The target is an NlpC/P60 domain-containing protein from an unclassified Olsenella.

Target sequence: MPETPQEPEQQPETPPSQGSGGHTPSGGGVATALAQVGKPYVLGTAGPDTFDCSGLVCYSYGYARGRTTYQMINSLKSTGDWKTSMSQLNYGDLIFTSSGHVGIYLGGGQLVHAATPAVGVVVANVWAFYGGGPY

Starting nanobody, numbered sequentially rather than by an antibody scheme: QVQLQESGGGLVQAGGSLRLSCAASGSTSGIEVMDWDRQAPGKQRELVATISRGGQIHYADSVKGRFTISRDNAKNTVYLQMNSLKPEDTAVYYCNALGYRGGIDEIEYWGQGTQVTVSS

Predicted complex (target, then binder):
Amino acid sequence: MPETPQEPEQQPETPPSQGSGGHTPSGGGVATALAQVGKPYVLGTAGPDTFDCSGLVCYSYGYARGRTTYQMINSLKSTGDWKTSMSQLNYGDLIFTSSGHVGIYLGGGQLVHAATPAVGVVVANVWAFYGGGPY
Amino acid sequence: QVQLQESGGGLVQAGGSLRLSCAASGSTSGIEVMDWDRQAPGKQRELVATISRGGQIHYADSVKGRFTISRDNAKNTVYLQMNSLKPEDTAVYYCNALGYRGGIDEIEYWGQGTQVTVSS
């Protein structure tokens, strides 16, 4: 057996599940995320007092696409919703700046995200694009 | 690097119980979240339960009241107690661990999976 960790089958191979309203705000998702602006970043947390990047998504949208950025990316791919161009994103879509960092797209090149321990939850300009899609 | 080792899967009759374990070894100090996913034949992979180092827990609706996730932070081990098992719980169960590597990037580790089969 190899000594190094092997990734299990990471991409779902079966029919996807979808969150409805992923191309438009669900009414609570974006508004909920924006209400958290100014709260601290703490790795491993998903609200109500502190958040990591994927934890803010879980707090705002729930757990239907998993807990972590990897799970969310794989879920979006499995439902056919993974977008590889930022022009394909709508207000309230998930936006990944890397495979390990996620926020919520606000349109106009902006996102809300739990940024870093030094910064916390903020609205910022998108500085990188890895992919995205509707929750 | 982190290695995950699942154990405790097997064949059980409906109504029975199983306890899954997943031990993390290696560079484990940065592991903040551990969770269990499952994938049944012909079904999508789904989150079953997640637990943070601080004890924040979430369960999928399909398992609430029947499954209990717990963790021993000192051993970097997560457990899934599965009671009142049903045939629809049949799946490969995967242990996952979330770490934090430099900057703001998540990094994830996965086990190889353990088969749970519930006969009627």

All structures here are predicted, and every change in binding is a computational model's judgement of those interfaces, not a measurement.

What does S52L+L98M+E108R do to the nanobody?

Result: Predicted affinity falls sharply, and the complex cannot be placed with confidence. In the parent sequence, binder S52 grazes target G44, L98 rests on target T68, and E108 hydrogen-bonds to T68 while lying against Y70. Two side chains grow and a charge reverses, so crowding or electrostatics could be responsible.

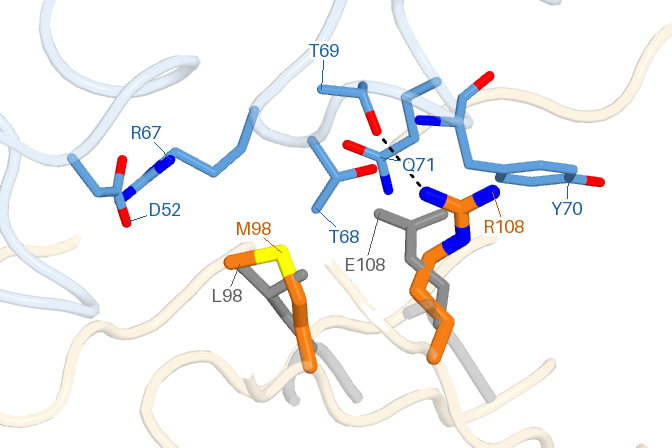
Close-up of E108R and L98M near target T68, Y70 and Q71, with old side chains gray, new ones orange and target residues blue. Only one of the repeated predictions is pictured each time, with dashes for its possible hydrogen bonds; a bond that most other predictions lack is treated as absent in the text.

How does E32S+D105I+E108Y fare?

Result: It ranks much worse, without a dependable binding geometry. Binder E32, in CDR1, normally touches target L43, while D105 and E108, in CDR3, hydrogen-bond to target S98 and T68. All three acids go at once, and isoleucine cannot make a side-chain hydrogen bond, but the blame cannot be divided.

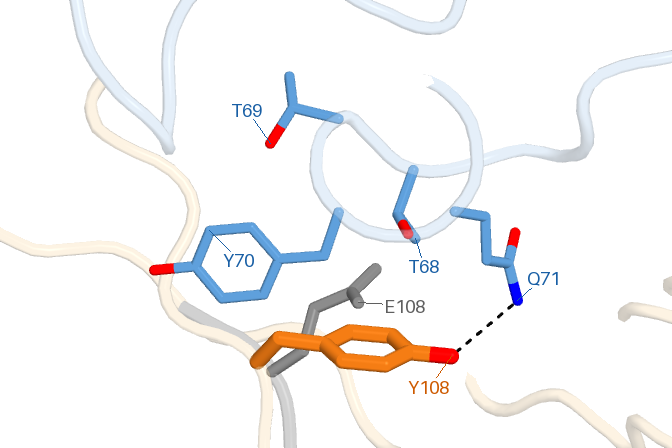
E108Y beside target T68, T69, Y70 and Q71.

What about E32D+T50M+Y100F?

Result: The modelled interface deteriorates badly, leaving the binder's position uncertain. Binder E32 and Y100 both lean on target L43 in the parent sequence, and T50 in CDR2 meets target Y63. Shortening the acid and removing a hydroxyl look modest, but they both affect the L43 contact, and methionine needs more room than threonine.

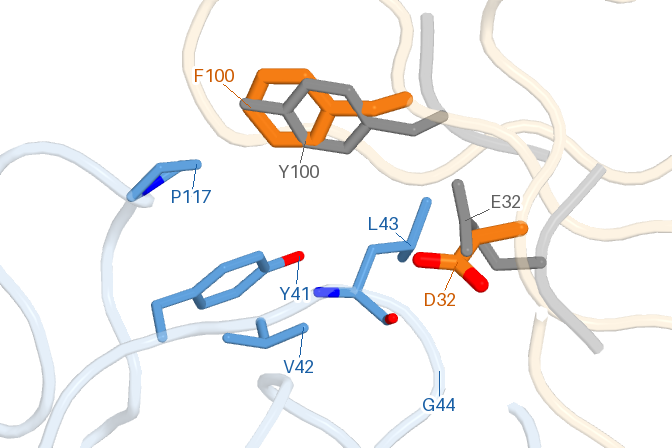
Y100F and E32D near target Y41, L43 and G44.

What happens with D35E+Y100G+E108R?

Result: This combination is expected to hurt severely, and no trustworthy complex emerges. Binder D35 hydrogen-bonds to target Q71, a link that a longer acid may not reproduce. Glycine removes the ring that covers target L43, and E108R again reverses the charge beside target T68.

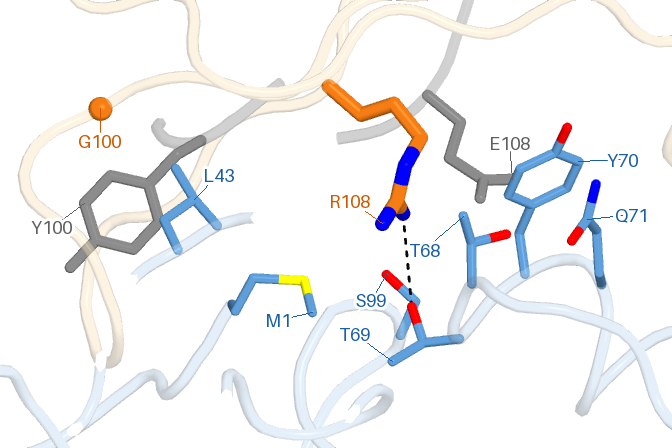
E108R and Y100G with target L43, T68, Y70 and Q71.

What does L98N do alone, in CDR3?

Result: Predicted affinity falls. Asparagine touches target T68 just as leucine does, and binder T50 gains a contact with target R67, so the contacts do not explain the loss. Perhaps a polar amide suits the methyl group of T68 less well than leucine does.

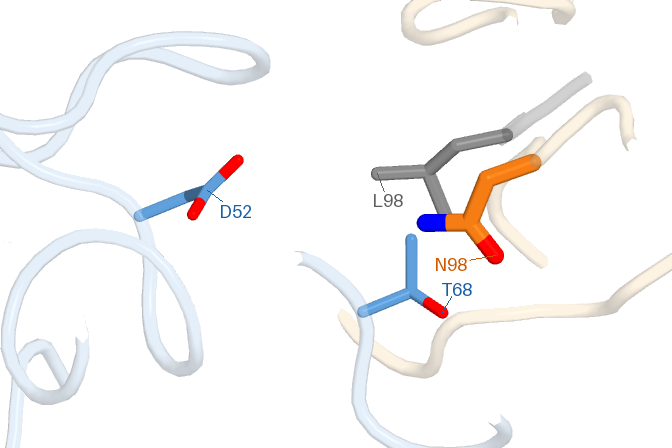
L98N with target D52 and T68.

Where does Q56I+L98K+Y100F rank?

Result: Well below the parent sequence, with no reliable docking. Binder Q56, in CDR2, hydrogen-bonds to the backbone of target A46 and G47, which an isoleucine side chain cannot do. Lysine brings a positive charge near target R67, and Y100 loses its hydroxyl; any of these could contribute.

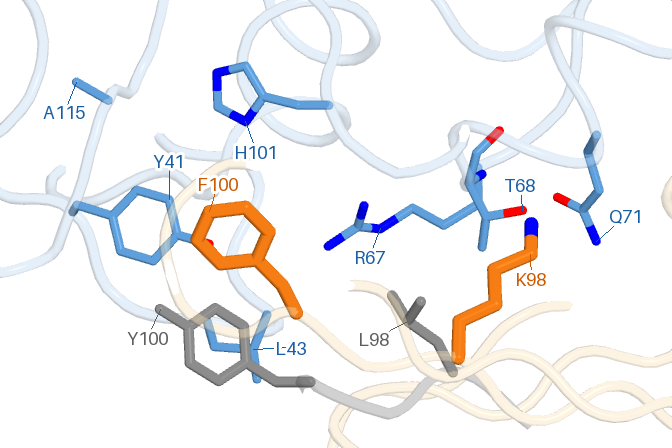
Y100F and L98K, laid onto the earlier design's pose, near target L43, R67 and T68.

Does one extra methylene in CDR3, D105E, matter?

Result: The modelled interface improves. Glutamate keeps the hydrogen bond to target S98 and also reaches target G100. The binder settles into a different position, where its I104 gains contacts with target Y41 and P117. The longer acid plausibly holds S98 while letting the loop sit more comfortably. D105E joins the parent sequence.

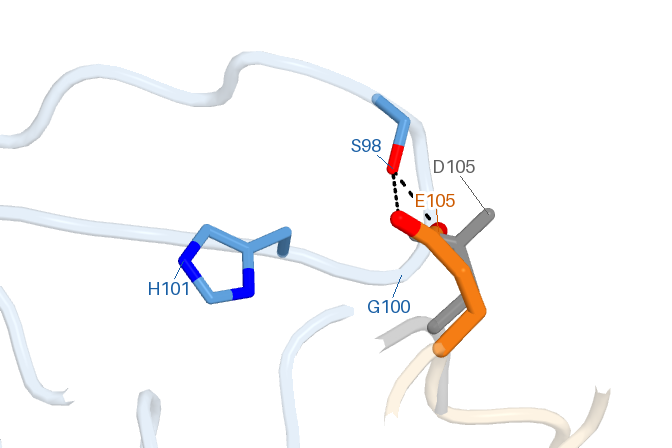
D105E beside target S98, G100 and H101.

What follows from Y100L+E105K+E106D?

Result: Predicted affinity drops steeply, and the model finds no convincing arrangement. In the parent sequence, binder Y100 now hydrogen-bonds to target D52 and the G44 backbone, besides covering L43. Binder E106 bonds to target S54, T69 and the G100 backbone. This round removes the tyrosine, shortens that well-connected acid and reverses the charge facing target S98, disturbing much of CDR3 together.

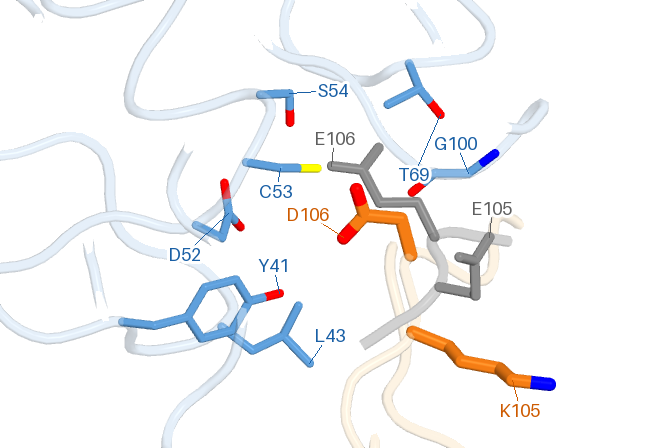
E106D and E105K near target D52, C53, S54, T69 and G100.

How does CDR2 take H58P?

Result: The design ranks far lower. Proline still touches target Y63, as histidine does, but the binder moves. Its S52 gains a hydrogen bond to the target G44 backbone, while T50 leaves target Y63 and I104 leaves target Y41 and P117. Proline restricts the backbone and lacks an amide hydrogen, so a local distortion may be spreading across the interface.

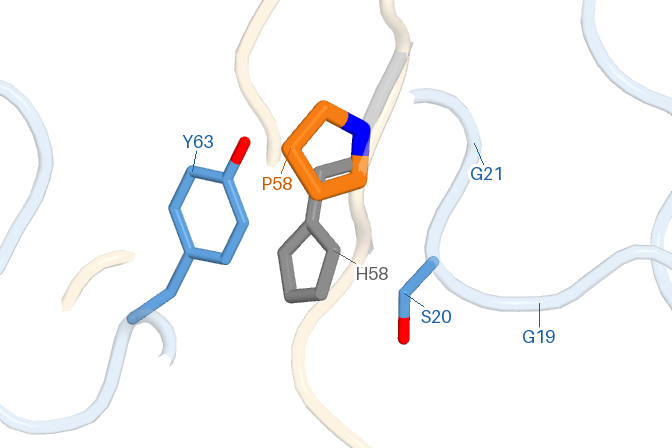
H58P beside target Y63, with the old binder laid onto the new pose.

What is the effect of I104T, in CDR3?

Result: The swap is expected to help. Isoleucine lies against target Y41, T116 and P117, whereas threonine keeps only Y41 in this model, so added contact is not the explanation. A smaller, more polar side chain may fit this spot with less strain or tolerate water better. I104T is carried forward alongside D105E.

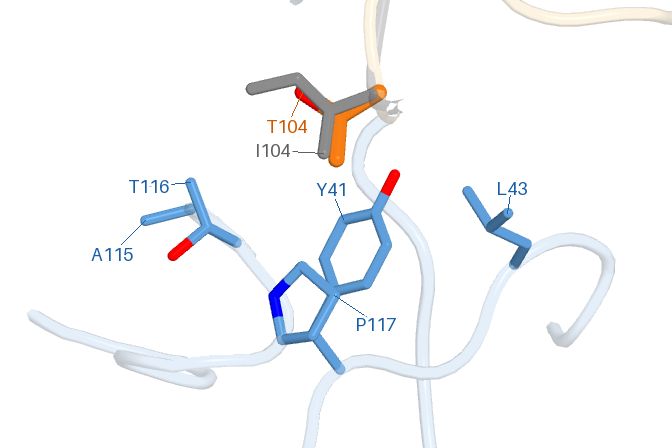
I104T near target Y41, T116 and P117.

What comes of S52R+Y100D+E106Q?

Result: The design ranks much worse and has no credible placement on the target. A large arginine replaces the binder serine that skims target G44. Aspartate removes the ring from target L43 and puts a negative charge where tyrosine bonds to target D52, which could be repulsive. Binder E106 also loses its charge, so the causes remain entangled.

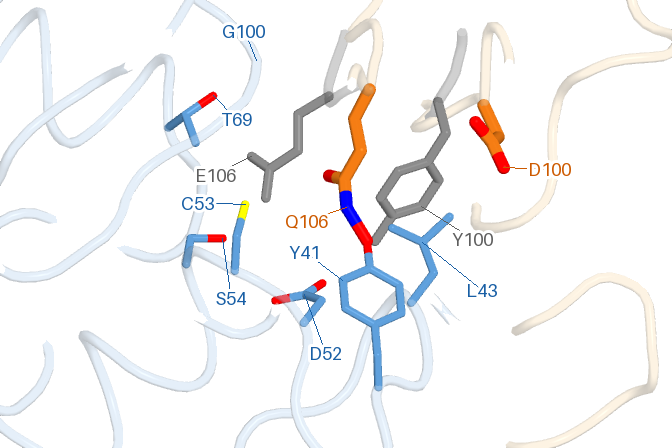
E106Q and Y100D near target L43, D52, S54 and T69.

And V33I+L98N+E106Q?

Result: The modelled interface deteriorates. Binder I33 keeps valine's contacts with target G44 and R67 and adds T68, which N98 also touches. Q106 retains the bonds to target S54, T69 and G100 and gains contacts with T68 and Y70, but leaves C53. Elsewhere, binder E32 and S52 close in on G44, T50 trades target Y63 for R67, and Y100 loses its bond to the G44 backbone. The new contacts evidently do not outweigh the costs.

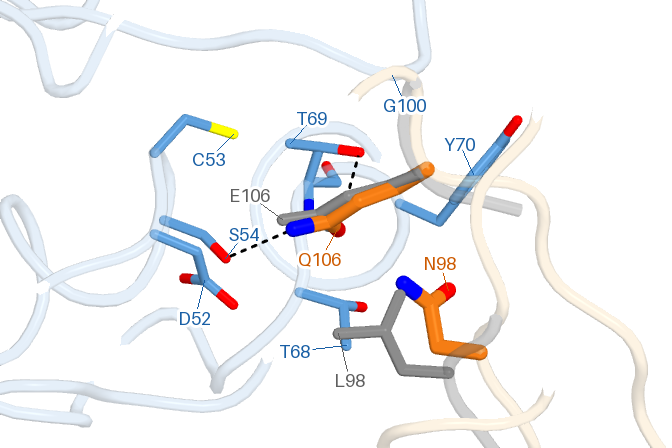
E106Q and L98N with target D52, S54, T68 and T69.

What does E106Q do by itself?

Result: Predicted affinity falls. Binder E106 sits near target D52, another acid, so neutralizing it might seem attractive. Glutamine removes that pairing, keeps the hydrogen bonds to target S54, T69 and G100, and adds one from its backbone to Y70, though contact with C53 goes. A charged carboxylate may simply accept hydrogen bonds here more strongly than an amide, enough to offset the nearby charge.

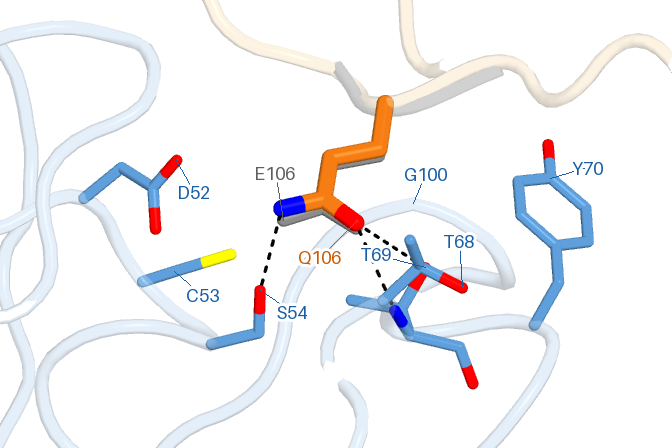
E106Q among target D52, C53, S54, T69 and G100.

How does L98N behave now that the parent sequence carries I104T+D105E?

Result: Once more it ranks worse. The contact with target T68 persists, but binder Y100 loses its bond to the target G44 backbone and E105 parts from target G100. In both backgrounds, asparagine on its own is a poorer choice than leucine.

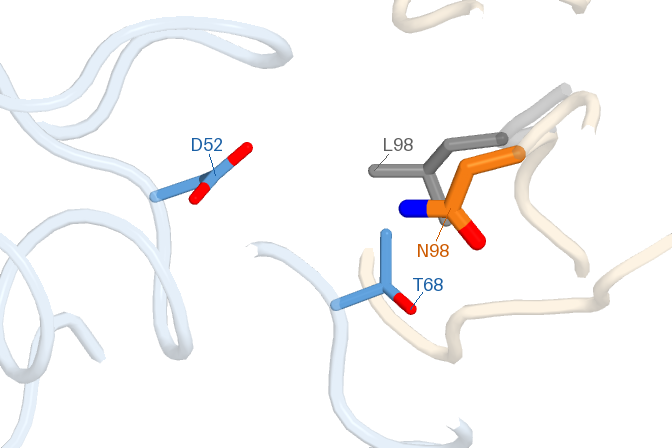
L98N near target T68 and D52.

What do we get from V33I+L98N+E108Q?

Result: Predicted affinity rises. Binder I33 still meets target G44 and R67, and N98 still meets T68. Q108 keeps the hydrogen bond to T68 and the contact with Y70, while giving up glutamate's links to target Q71. Binder E32, T50 and W110 gain contacts with target G44, R67 and Y70, respectively. Meanwhile binder Y100 loses its G44 bond, E105 leaves target G100, and E106 leaves target C53.

Since L98N alone is expected to hurt, and the same trio with E106Q in place of E108Q ranks worse, neutralizing position 108 looks a plausible contributor. Neither E108Q nor V33I is tested alone, however, so the credit belongs to the combination. All three swaps enter the parent sequence.

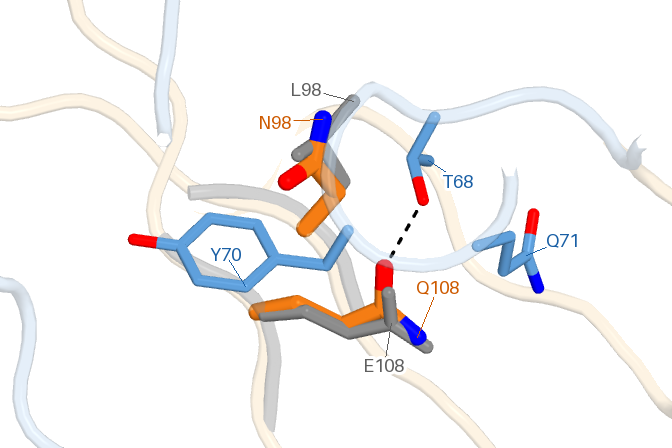
E108Q and L98N near target T68, Y70 and Q71, with the old binder laid onto the new pose.

What does Q108M change?

Result: The ranking is essentially unchanged. Methionine gives up the hydrogen bond to target T68 but lies against T68, Y70 and Q71. That bond therefore seems replaceable by the surface contact of a flexible, uncharged side chain. The parent sequence keeps Q108.

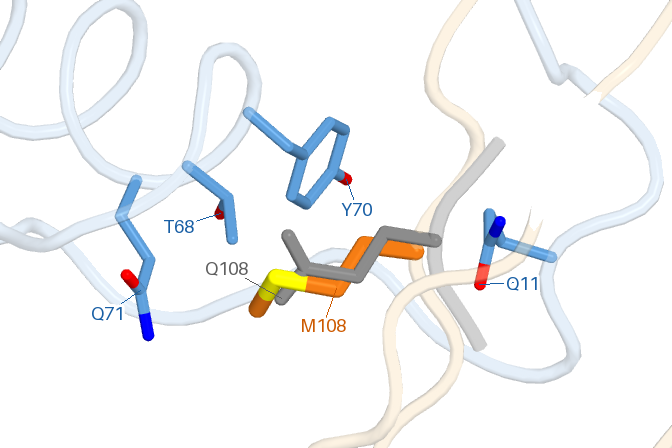
Q108M beside target T68, Y70 and Q71.

How does CDR3 respond to Y100G+E106D+I107V?

Result: The modelled interface deteriorates greatly, and the binder shifts. Glycine at binder position 100 hardly reaches target L43. D106 loses glutamate's bonds to target S54, T69 and G100, making only a backbone bond to Y70. V107 brushes Y70, where isoleucine has no lasting target contact. Binder W110 gains target Q71, but T104 leaves target Y41 and E105 loses S98. Aspartate may be too short for the polar site, though the missing ring could also loosen the loop.

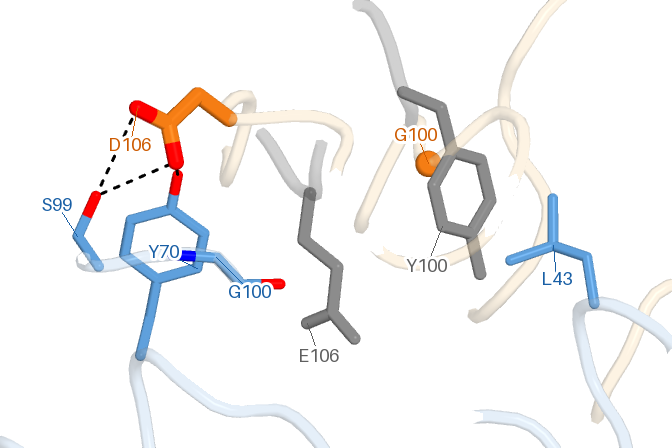
E106D and Y100G with target L43, Y70 and G100, the old binder laid onto the new pose.

The best design overall carries V33I+L98N+I104T+D105E+E108Q. It ranks far above the starting nanobody, and its interface is predicted with confidence.

Final sequence: QVQLQESGGGLVQAGGSLRLSCAASGSTSGIEIMDWDRQAPGKQRELVATISRGGQIHYADSVKGRFTISRDNAKNTVYLQMNSLKPEDTAVYYCNANGYRGGTEEIQYWGQGTQVTVSS

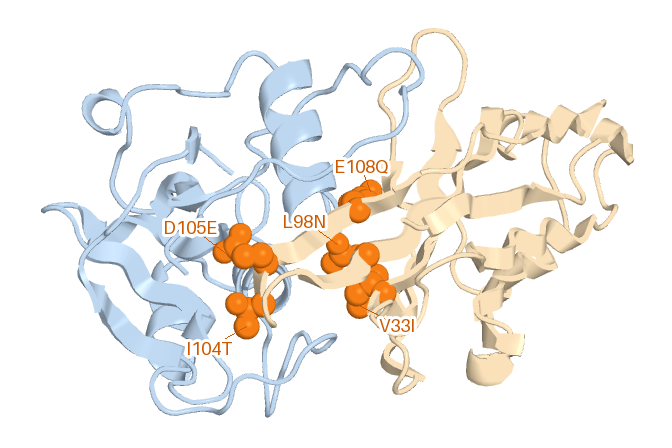
The whole final complex, with the target pale blue, the binder pale orange and the side chains that differ from the start as orange spheres.

So what does this target want from a binder? The predictions favor a CDR3 with two glutamates: E105 reaching target S98, and E106 bonding to target S54, T69 and G100 despite the nearby D52. Beside them, threonine is preferred to isoleucine at binder position 104, against target Y41. Position 108, over target T68 and Y70, accepts glutamine or methionine about equally. Position 98 favors leucine in single swaps, with asparagine succeeding only alongside V33I+E108Q.

Around this core, the favored design has binder Y100 and E32 against target L43, I33 against G44 and R67, and T50 against R67. Binder D35 bonds to target Q71, and Q56 to the backbone of A46 and G47. Binder H58 and framework L47 rest on target Y63, and framework W110 on Y70.

The predictions argue most directly against proline at 58 and glutamine at 106. Every design that replaces Y100, shortens E106 or introduces lysine or arginine also ranks far worse, but those swaps always come with others, so they are grounds for caution rather than individual verdicts.